# Reading antibody edits against a Chloroflexus glutaredoxin domain

The target is a glutaredoxin domain-containing protein from Chloroflexus. The binding site spans helices, strands and loops, mixing hydrophobic and charged side chains with exposed backbone. The binder is an antibody Fv.

Target: MAWQLTLYSAADCDDTAQTRALLHERQIVFHEHSIDHDPVAEQFVVFINGGYRSTPTLVFAAGRFKLVVTEPTEAELETALQIAAGLPPAH

Starting design: VH: QVKLQQSGAEFVKAGASVKLSCKTSGYTYTNYFVHWVKQSPGQGLEWIGEIDVENGKTNYNQKFKGKATLTVDKSSSTAYMHLNSLTSEDSAVYYCTSFYRRTQSWGQGTTVTVSS VL: DIELTQSPLSLPVSLGDQASISCTSSQSFKDENDVSVPHWYLQKPGQSPKLLIYTLFKKASGVPDRFSGSGSGTDFTLKISRVEAADLGIYFCSQRYLGLTTFGGGTKLEIK

Co-folded model of the target and the binder:
């Protein structure tokens, strides 16, 4: 893969569980970062989402290129995966 | 349903100050920010700053430090913006806006007109 | 300071045309934690701005399928496949970085 995926999550979030299941179904490798009891991760999620604690928040990274997707539907996750697949393999 | 209701138009003399209000309603929790945005006549949008409704913490656009002061009254769910030392360049429509869940809501805008 | 350069400033169209608006960020992405979140807004005459696209490509509730957002890194594009009268107005891009928000200068979509 030319990119890495981090899933920022909360334990009791139905949308997080749904997104995690979709990623597993598609055999997508990702790193999960829980914001429960992690103030630094929680602050990151809150600030990039304009003040709201949006979970799940997905960050696709390929070197200096980043794609952020918040609370995706299944169709939006597919779109994000297509965009990420087109990122240059710089790293 | 989330709503932001802004105070009415202000007509003031140069050198004066104004305090604009933004009453928020329909939020289940207080973990949201209120952002303030300036739109000059025929101009684009400028972000002024944001305030955390829960704890009152602010972040400002450097351009507006010293000009704008943001506060919030958590008990009334009302955010305020104080503009000091007004000049004609402060004549604009000022919006409040917030992100909540999967949406962003905007107030109707408050027109400030500064006369010499 | 982060700047967003938006082009064109004015985009005259006929109804049914395709329209494309671009937005370029001065952000360098030097730090691995440098993450930005681009949005697009439409402001119709006499109204407040409204969120149209957030997180690059995700359409806000009620936004028609003819709108699409795309881009990577520092370059973002909004496309309208077939312009309708309801689409006329001023389009703004924005970017949020390190708790700061920046708007582009705006693009007026108007009839030729």
């Amino acid at each position: 893969m030319a990119w890495q995926l981090t899933l920022y999550s909360a334990a009791d979030c139905d949308d997080t569980a749904q997104t995690r299941a979709l990623l597993h179904e598609r055999q997508i490798v990702f790193h999960e970062h829980s914001i429960d009891h992690d103030p630094v991760a929680e602050q990151f999620v809150v600030f990039i989402n304009g003040g709201y604690r949006s979970t799940p928040t997905l960050v696709f990274a390929a070197g200096r290129f980043k794609l952020v997707v918040t609370e995706p539907t299944e169709a939006e996750l597919e779109t994000a995966l297509q965009i990420a697949a087109g990122l240059p393999p710089a790293h | 349903q989330v709503k932001l209701q802004q105070s009415g138009a202000e007509f003031v003399k140069a050198g004066a100050s104004v305090k604009l209000s933004c009453k928020t309603s329909g939020y289940t929790y207080t973990n949201y920010f209120v952002h303030w945005v300036k739109q000059s006549p025929g101009q684009g949008l400028e972000w002024i700053g944001e305030i955390d409704v829960e704890n009152g913490k602010t972040n400002y656009n450097q351009k507006f430090k010293g000009k704008a002061t943001l506060t919030v009254d958590k008990s009334s769910s009302t955010a305020y913006m104080h503009l000091n030392s007004l000049t004609s360049e402060d004549s604009a429509v000022y919006y409040c806006t917030s992100f909540y869940r999967r949406t962003q809501s905007w107030g109707q805008g408050t027109t400030v007109t500064v006369s010499s | 300071d982060i700047e967003l350069t938006q082009s064109p400033l004015s985009l005259p169209v006929s109804l049914g045309d395709q329209a494309s608006i671009s937005c370029t960020s001065s952000q360098s992405f030097k730090d691995e934690n440098d993450v930005s979140v681009p949005h697009w807004y439409l402001q119709k005459p006499g109204q407040s701005p409204k969120l149209l696209i957030y997180t690059l490509f995700k359409k806000a509730s009620g936004v028609p399928d003819r709108f699409s957002g795309s881009g990577s890194g520092t370059d973002f594009t909004l496309k309208i496949s077939r312009v309708e009268a309801a689409d006329l107005g001023i389009y703004f891009c924005s970017q949020r970085y390190l708790g700061l928000t920046t708007f582009g200068g705006g693009t007026k979509l108007e009839i030729k």

All structures and binding effects here come from computation, not measurement. Binder residues carry H: or L: for the heavy or light chain, target residues have no prefix, and numbering is sequential along each chain. Each design is made from and compared with the template, the best design so far.

## Design 1

What does L:T55I, in CDR-L2, do to the starting design?

Predicted binding is sharply reduced. The threonine only grazes V68 and T70, yet with isoleucine no reliable complex emerges. This spot may need a small side chain or a hydroxyl.

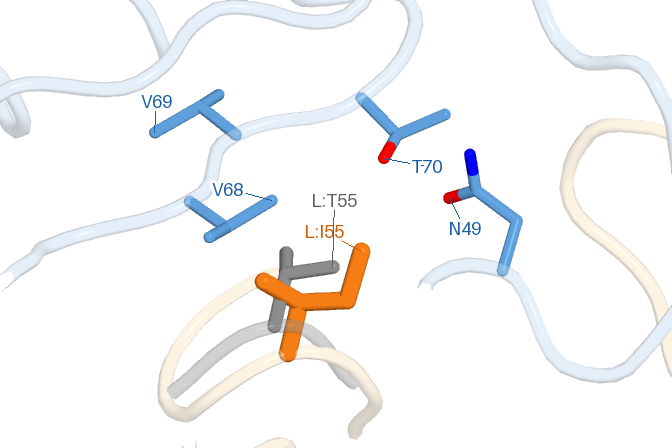
L:T55I near target N49, V68, V69 and T70, with the old side chain gray, the new one orange and target residues blue. In every panel, a dashed line is a polar contact in that particular model; a bond that most other predictions lack is treated as absent in the text.

## Design 2

How do L:V35A and L:R96Y fare together?

Computed binding goes down steeply. L:V35 lies against F44 and K66, while L:R96 touches F47 and G50 and hydrogen-bonds to the F47 backbone. The variant has no dependable placement. Lost hydrophobic bulk or a lost arginine hydrogen bond could each be responsible.

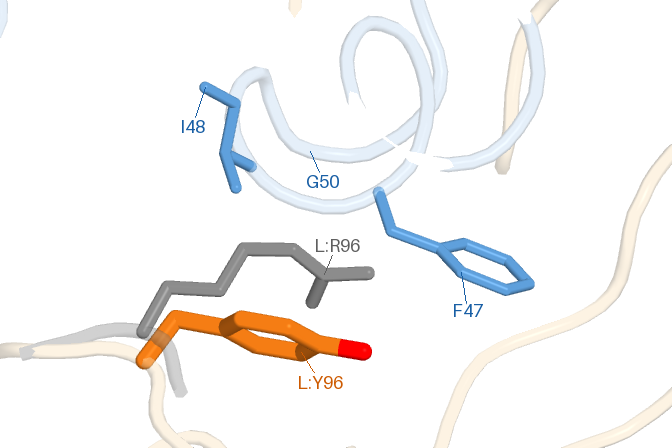
L:R96Y, laid onto the earlier design's pose, with target F47, I48 and G50.

## Design 3

What follows from L:L56Y in CDR-L2?

The modelled interaction gets stronger, and this becomes the template. Both side chains rest on L67, while L:F29 loses its contact with R64. The aromatic ring may cover L67 better, though the contacts alone do not explain the gain.

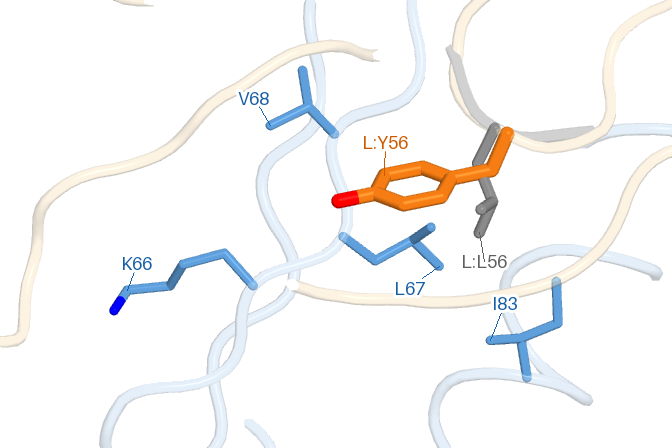
L:L56Y with target K66, L67, V68 and I83.

## Design 4

What is the effect of H:F99T in CDR-H3?

The predicted effect is strongly negative. The phenylalanine sits against G50, and with threonine the binding pose is uncertain. Glycine leaves its backbone exposed, a surface that a ring probably covers better than a short polar group.

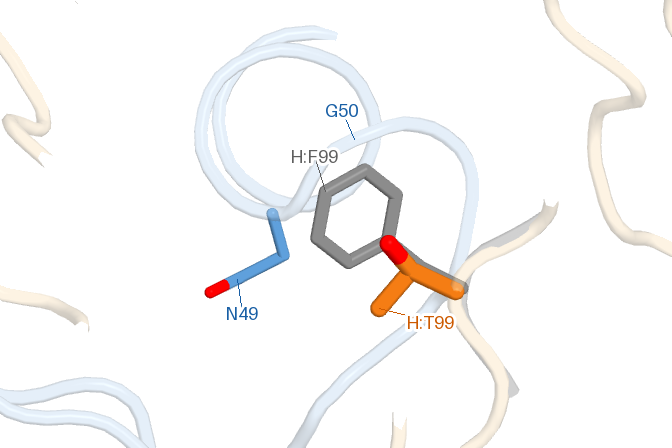
H:F99T with target N49 and G50.

## Design 5

How does H:Y32D change things in CDR-H1?

Computed binding falls a long way. The tyrosine just brushes G51, and the aspartate brushes G51 and Y52. These faint contacts explain little; the ring may support the antibody's loops, or a negative charge may be unwelcome here.

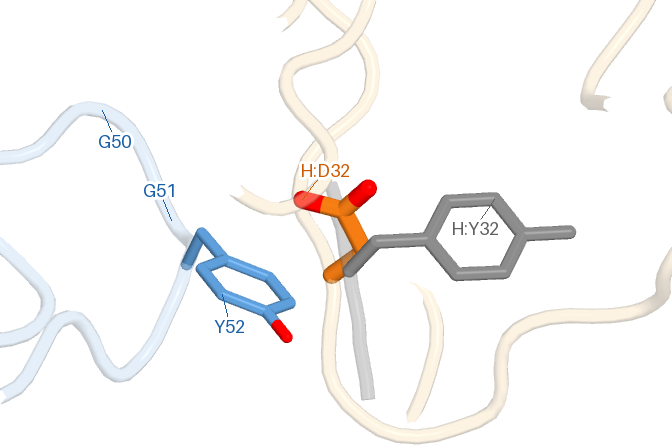
H:Y32D with target G50, G51 and Y52.

## Design 6

What happens with L:K58M in CDR-L2?

Predicted binding is improved, and the edit is carried forward. Lysine's salt bridge to E76 and hydrogen bond to the E71 backbone give way to methionine packing on V69 and E76, plausibly a better match for this partly hydrophobic patch.

CDR-H3 also shifts, which may contribute. H:R102 gives up salt bridges to D15 and E71, while H:R101 gains one to D15, packs against E71 and hydrogen-bonds through its backbone to S54.

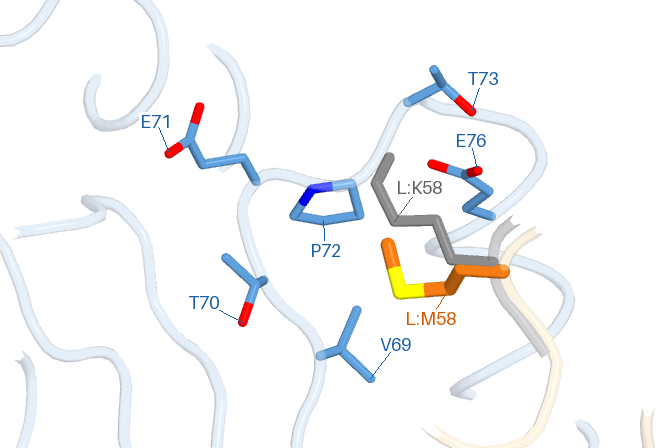
L:K58M with target V69, E71 and E76.

## Design 7

What comes of pairing H:F99Y with H:R102Y?

The modelled interaction gets much weaker, leaving no trustworthy pose. In the template, H:R102 touches T70, hydrogen-bonds to the E71 backbone and forms a salt bridge with E76. Tyrosine removes that charge, while H:F99Y adds a hydroxyl to the ring beside G50. Their effects cannot be separated.

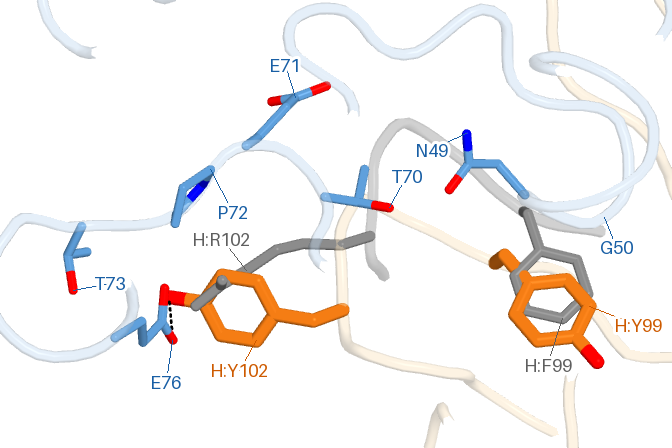
H:R102Y and H:F99Y with target G50, T70, E71 and E76.

## Design 8

Where do H:F99D and L:D34E take the template?

Predicted binding drops heavily, with no convincing complex. The ring against G50 becomes a small charged group, and an acid at the fringe of R64 and K66 lengthens. Design 4 makes H:F99D the likelier cause, but this pair cannot establish that.

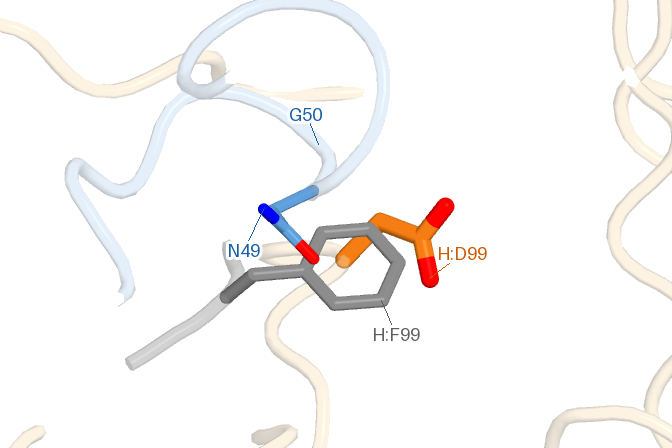
H:F99D with target N49 and G50.

## Design 9

What does H:R101K do in CDR-H3?

Predicted binding is essentially unchanged, so the template stays. Lysine keeps the Y52 contact but loses the salt bridges to D15 and E71 and the backbone hydrogen bond to S54. H:R102 now packs against E71, perhaps compensating, and the retained positive charge may still suit these acids.

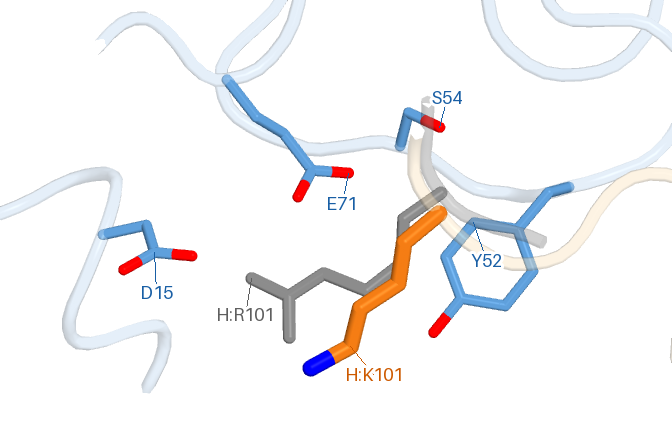
H:R101K with target D15, Y52, S54 and E71.

## Design 10

How do H:R101V and L:F57W perform?

Computed binding goes far down. Valine keeps only Y52, as lysine did, but also lacks the charge. Tryptophan retains phenylalanine's contacts with V69, E76, T79, A80 and I83, and loses L67. Either the missing charge or the larger ring could be at fault.

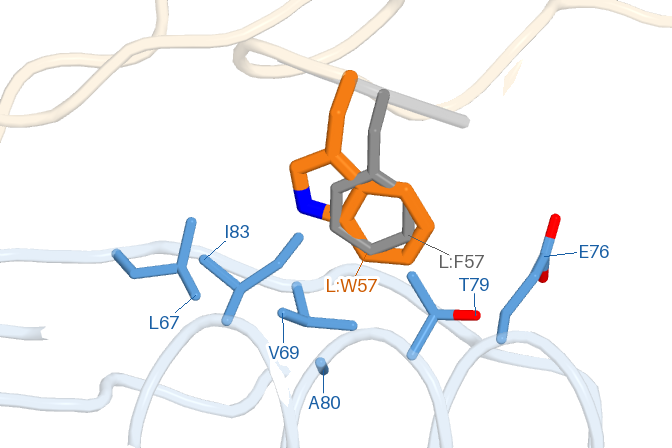
L:F57W with target L67, V69, E76, T79, A80 and I83.

## Design 11

What results from H:Y29L with L:K59R?

The predicted effect is positive, and both edits enter the template. H:Y29 leans on Y52 and L:K59 skims E76, yet neither replacement makes a lasting target contact. The contacts do not account for the gain, and neither edit can be credited alone.

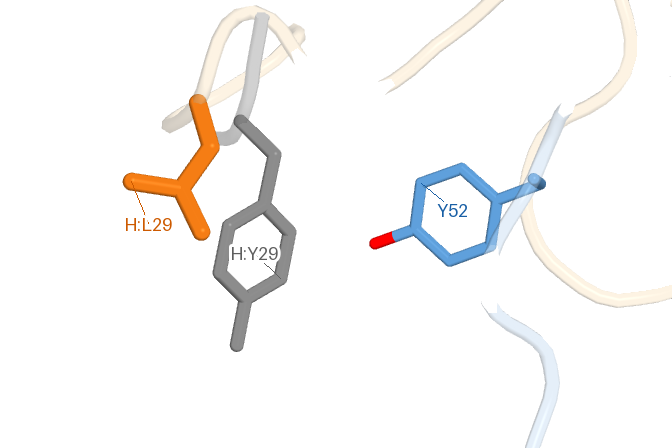
H:Y29L with target Y52.

## Design 12

What about L:Y54N, in the framework?

Predicted binding is greatly reduced. Tyrosine hydrogen-bonds to N49 and rests on T70, whereas asparagine holds no consistent contact, probably because it is too short. H:F33 also loses touch with F47.

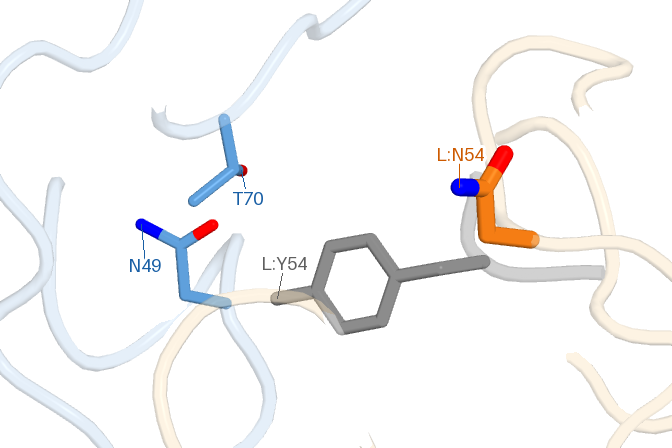
L:Y54N with target N49 and T70.

## Design 13

How does the template respond to L:F29P in CDR-L1?

Computed binding stays about level, and the edit is not kept. Phenylalanine touches R64 in this template, and so does proline, suggesting that the contact needs no aromatic ring.

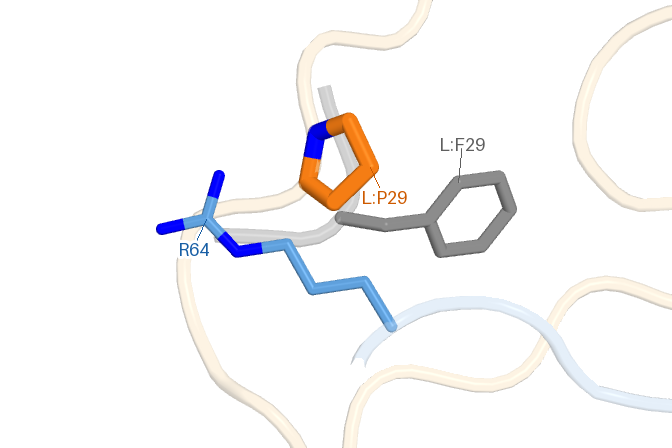
L:F29P with target R64.

## Design 14

What happens when H:T30D accompanies H:R101K?

The modelled interaction gets weaker. Lysine again keeps only Y52, with H:R102 picking up E71, and H:L29 replaces H:Y27 against Y52. Neither H:T30 nor H:D30 engages the target consistently. Since H:R101K alone was neutral, the aspartate or the combination is suspect, although the template has since changed.

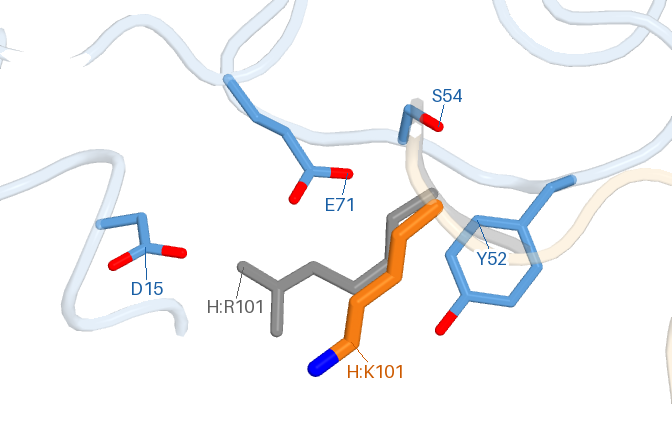
H:R101K with target D15, Y52, S54 and E71.

## Design 15

What do H:F99L and L:F57Y do together?

The predicted effect is severely negative, and the pose becomes unreliable. Leucine removes the flat ring from G50, while tyrosine adds a hydroxyl at the largely hydrophobic patch of V69, T79, A80 and I83. Either could disturb a close fit.

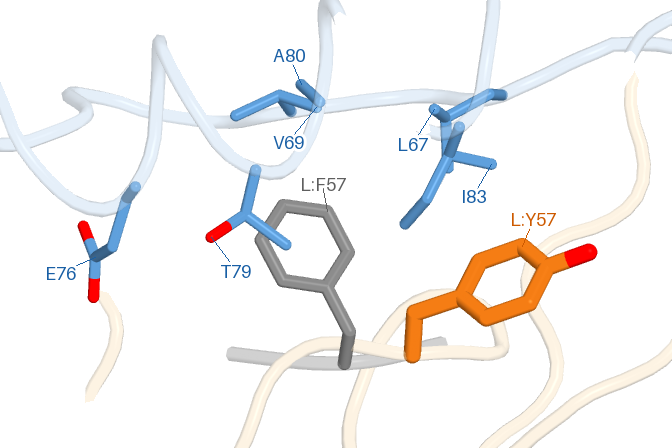
L:F57Y with target L67, V69, E76, T79, A80 and I83.

## Design 16

How does H:R102H fare alongside L:F29Q?

Computed binding goes down. Histidine trades the E76 salt bridge for hydrogen bonds to the T70 and E71 backbone, while glutamine still touches R64. L:M58 gains P72, but L:Y54 loses N49 and T70, and H:Y27 loses Y52. The losses may outweigh the new bonds, though neither edit is isolated.

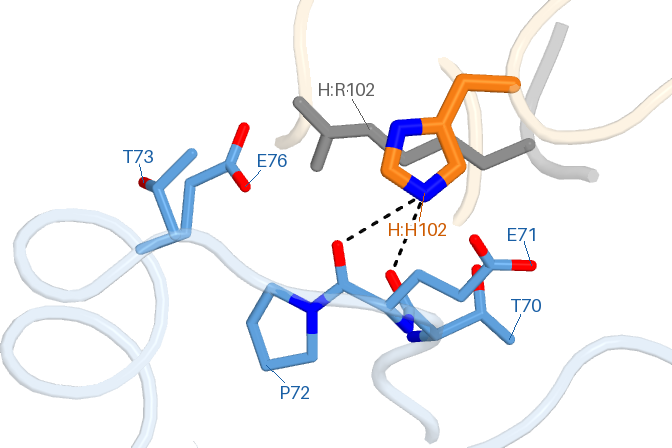
H:R102H with target T70, E71 and E76.

## Design 17

What is the result of H:N31R in CDR-H1?

The modelled interaction is about as strong as before, so the template stands. Asparagine lightly touches G51, Y52 and R53; arginine instead forms a salt bridge with E42, and H:L29 meets Y52. An ion pair at the rim may add little because water competes for both charges.

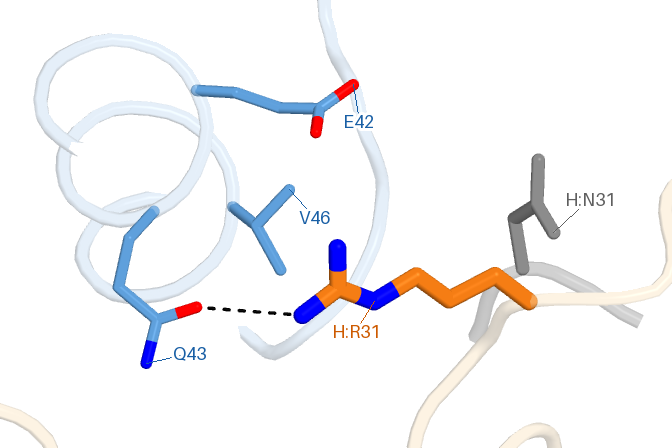
H:N31R with target E42, Q43 and V46.

## Design 18

What does L:D34E do on its own?

Predicted binding hardly moves, and the edit is left out. Both acids make only a glancing contact with K66. This supports H:F99D as the cause of the drop in design 8, albeit on a different template.

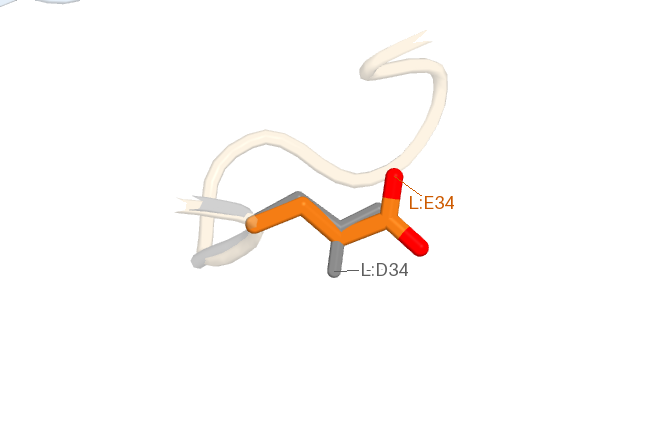
L:D34E, with no target residue close enough to be drawn.

## The overall best design

Design 11 is the best, carrying L:L56Y, L:K58M, H:Y29L and L:K59R. Its predicted binding is much stronger than the starting design's, and its interface is modelled with confidence.

Final design: VH: QVKLQQSGAEFVKAGASVKLSCKTSGYTLTNYFVHWVKQSPGQGLEWIGEIDVENGKTNYNQKFKGKATLTVDKSSSTAYMHLNSLTSEDSAVYYCTSFYRRTQSWGQGTTVTVSS VL: DIELTQSPLSLPVSLGDQASISCTSSQSFKDENDVSVPHWYLQKPGQSPKLLIYTYFMRASGVPDRFSGSGSGTDFTLKISRVEAADLGIYFCSQRYLGLTTFGGGTKLEIK

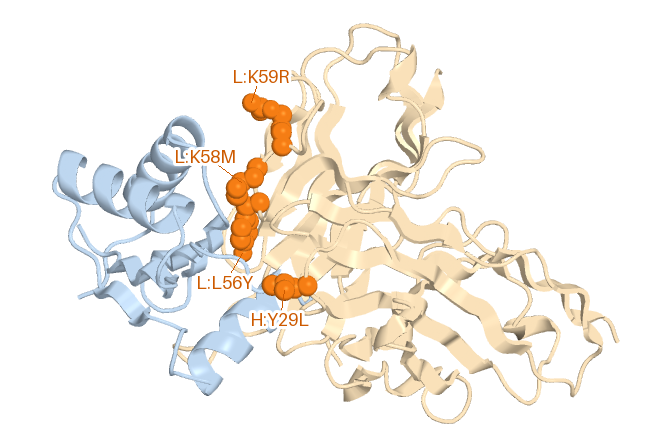
The final complex, with the target pale blue, the binder pale orange and side chains that differ from the start as orange spheres.

## What this target wants

Around target F47 to Y52, the predictions favor aromatic cover: H:F99 on G50, H:F33 across V46 to G51, and H:Y100 on Y52. H:H35 and L:R96 hydrogen-bond to the backbone here, and L:Y54 supplies the reach to bond with N49.

From L67 to I83, they favor mostly hydrophobic packing by L:Y56, L:F57 and L:M58, beside a small, polar L:T55 that bonds to the V68 backbone. L:V35 and L:V37 cover F44, I48 and V68. Near acidic D15, E71 and E76, positive charge at H:R101 and H:R102 appears useful, though those charges were removed only in paired edits.

The predictions argue against L:T55I, H:Y32D, L:Y54N and replacing H:F99, with caution also due at L:F57. The edits L:F29P, H:N31R and L:D34E are tolerated without gain. Extra salt bridges do not guarantee stronger predicted binding, and a residue that scarcely touches the target can still matter greatly.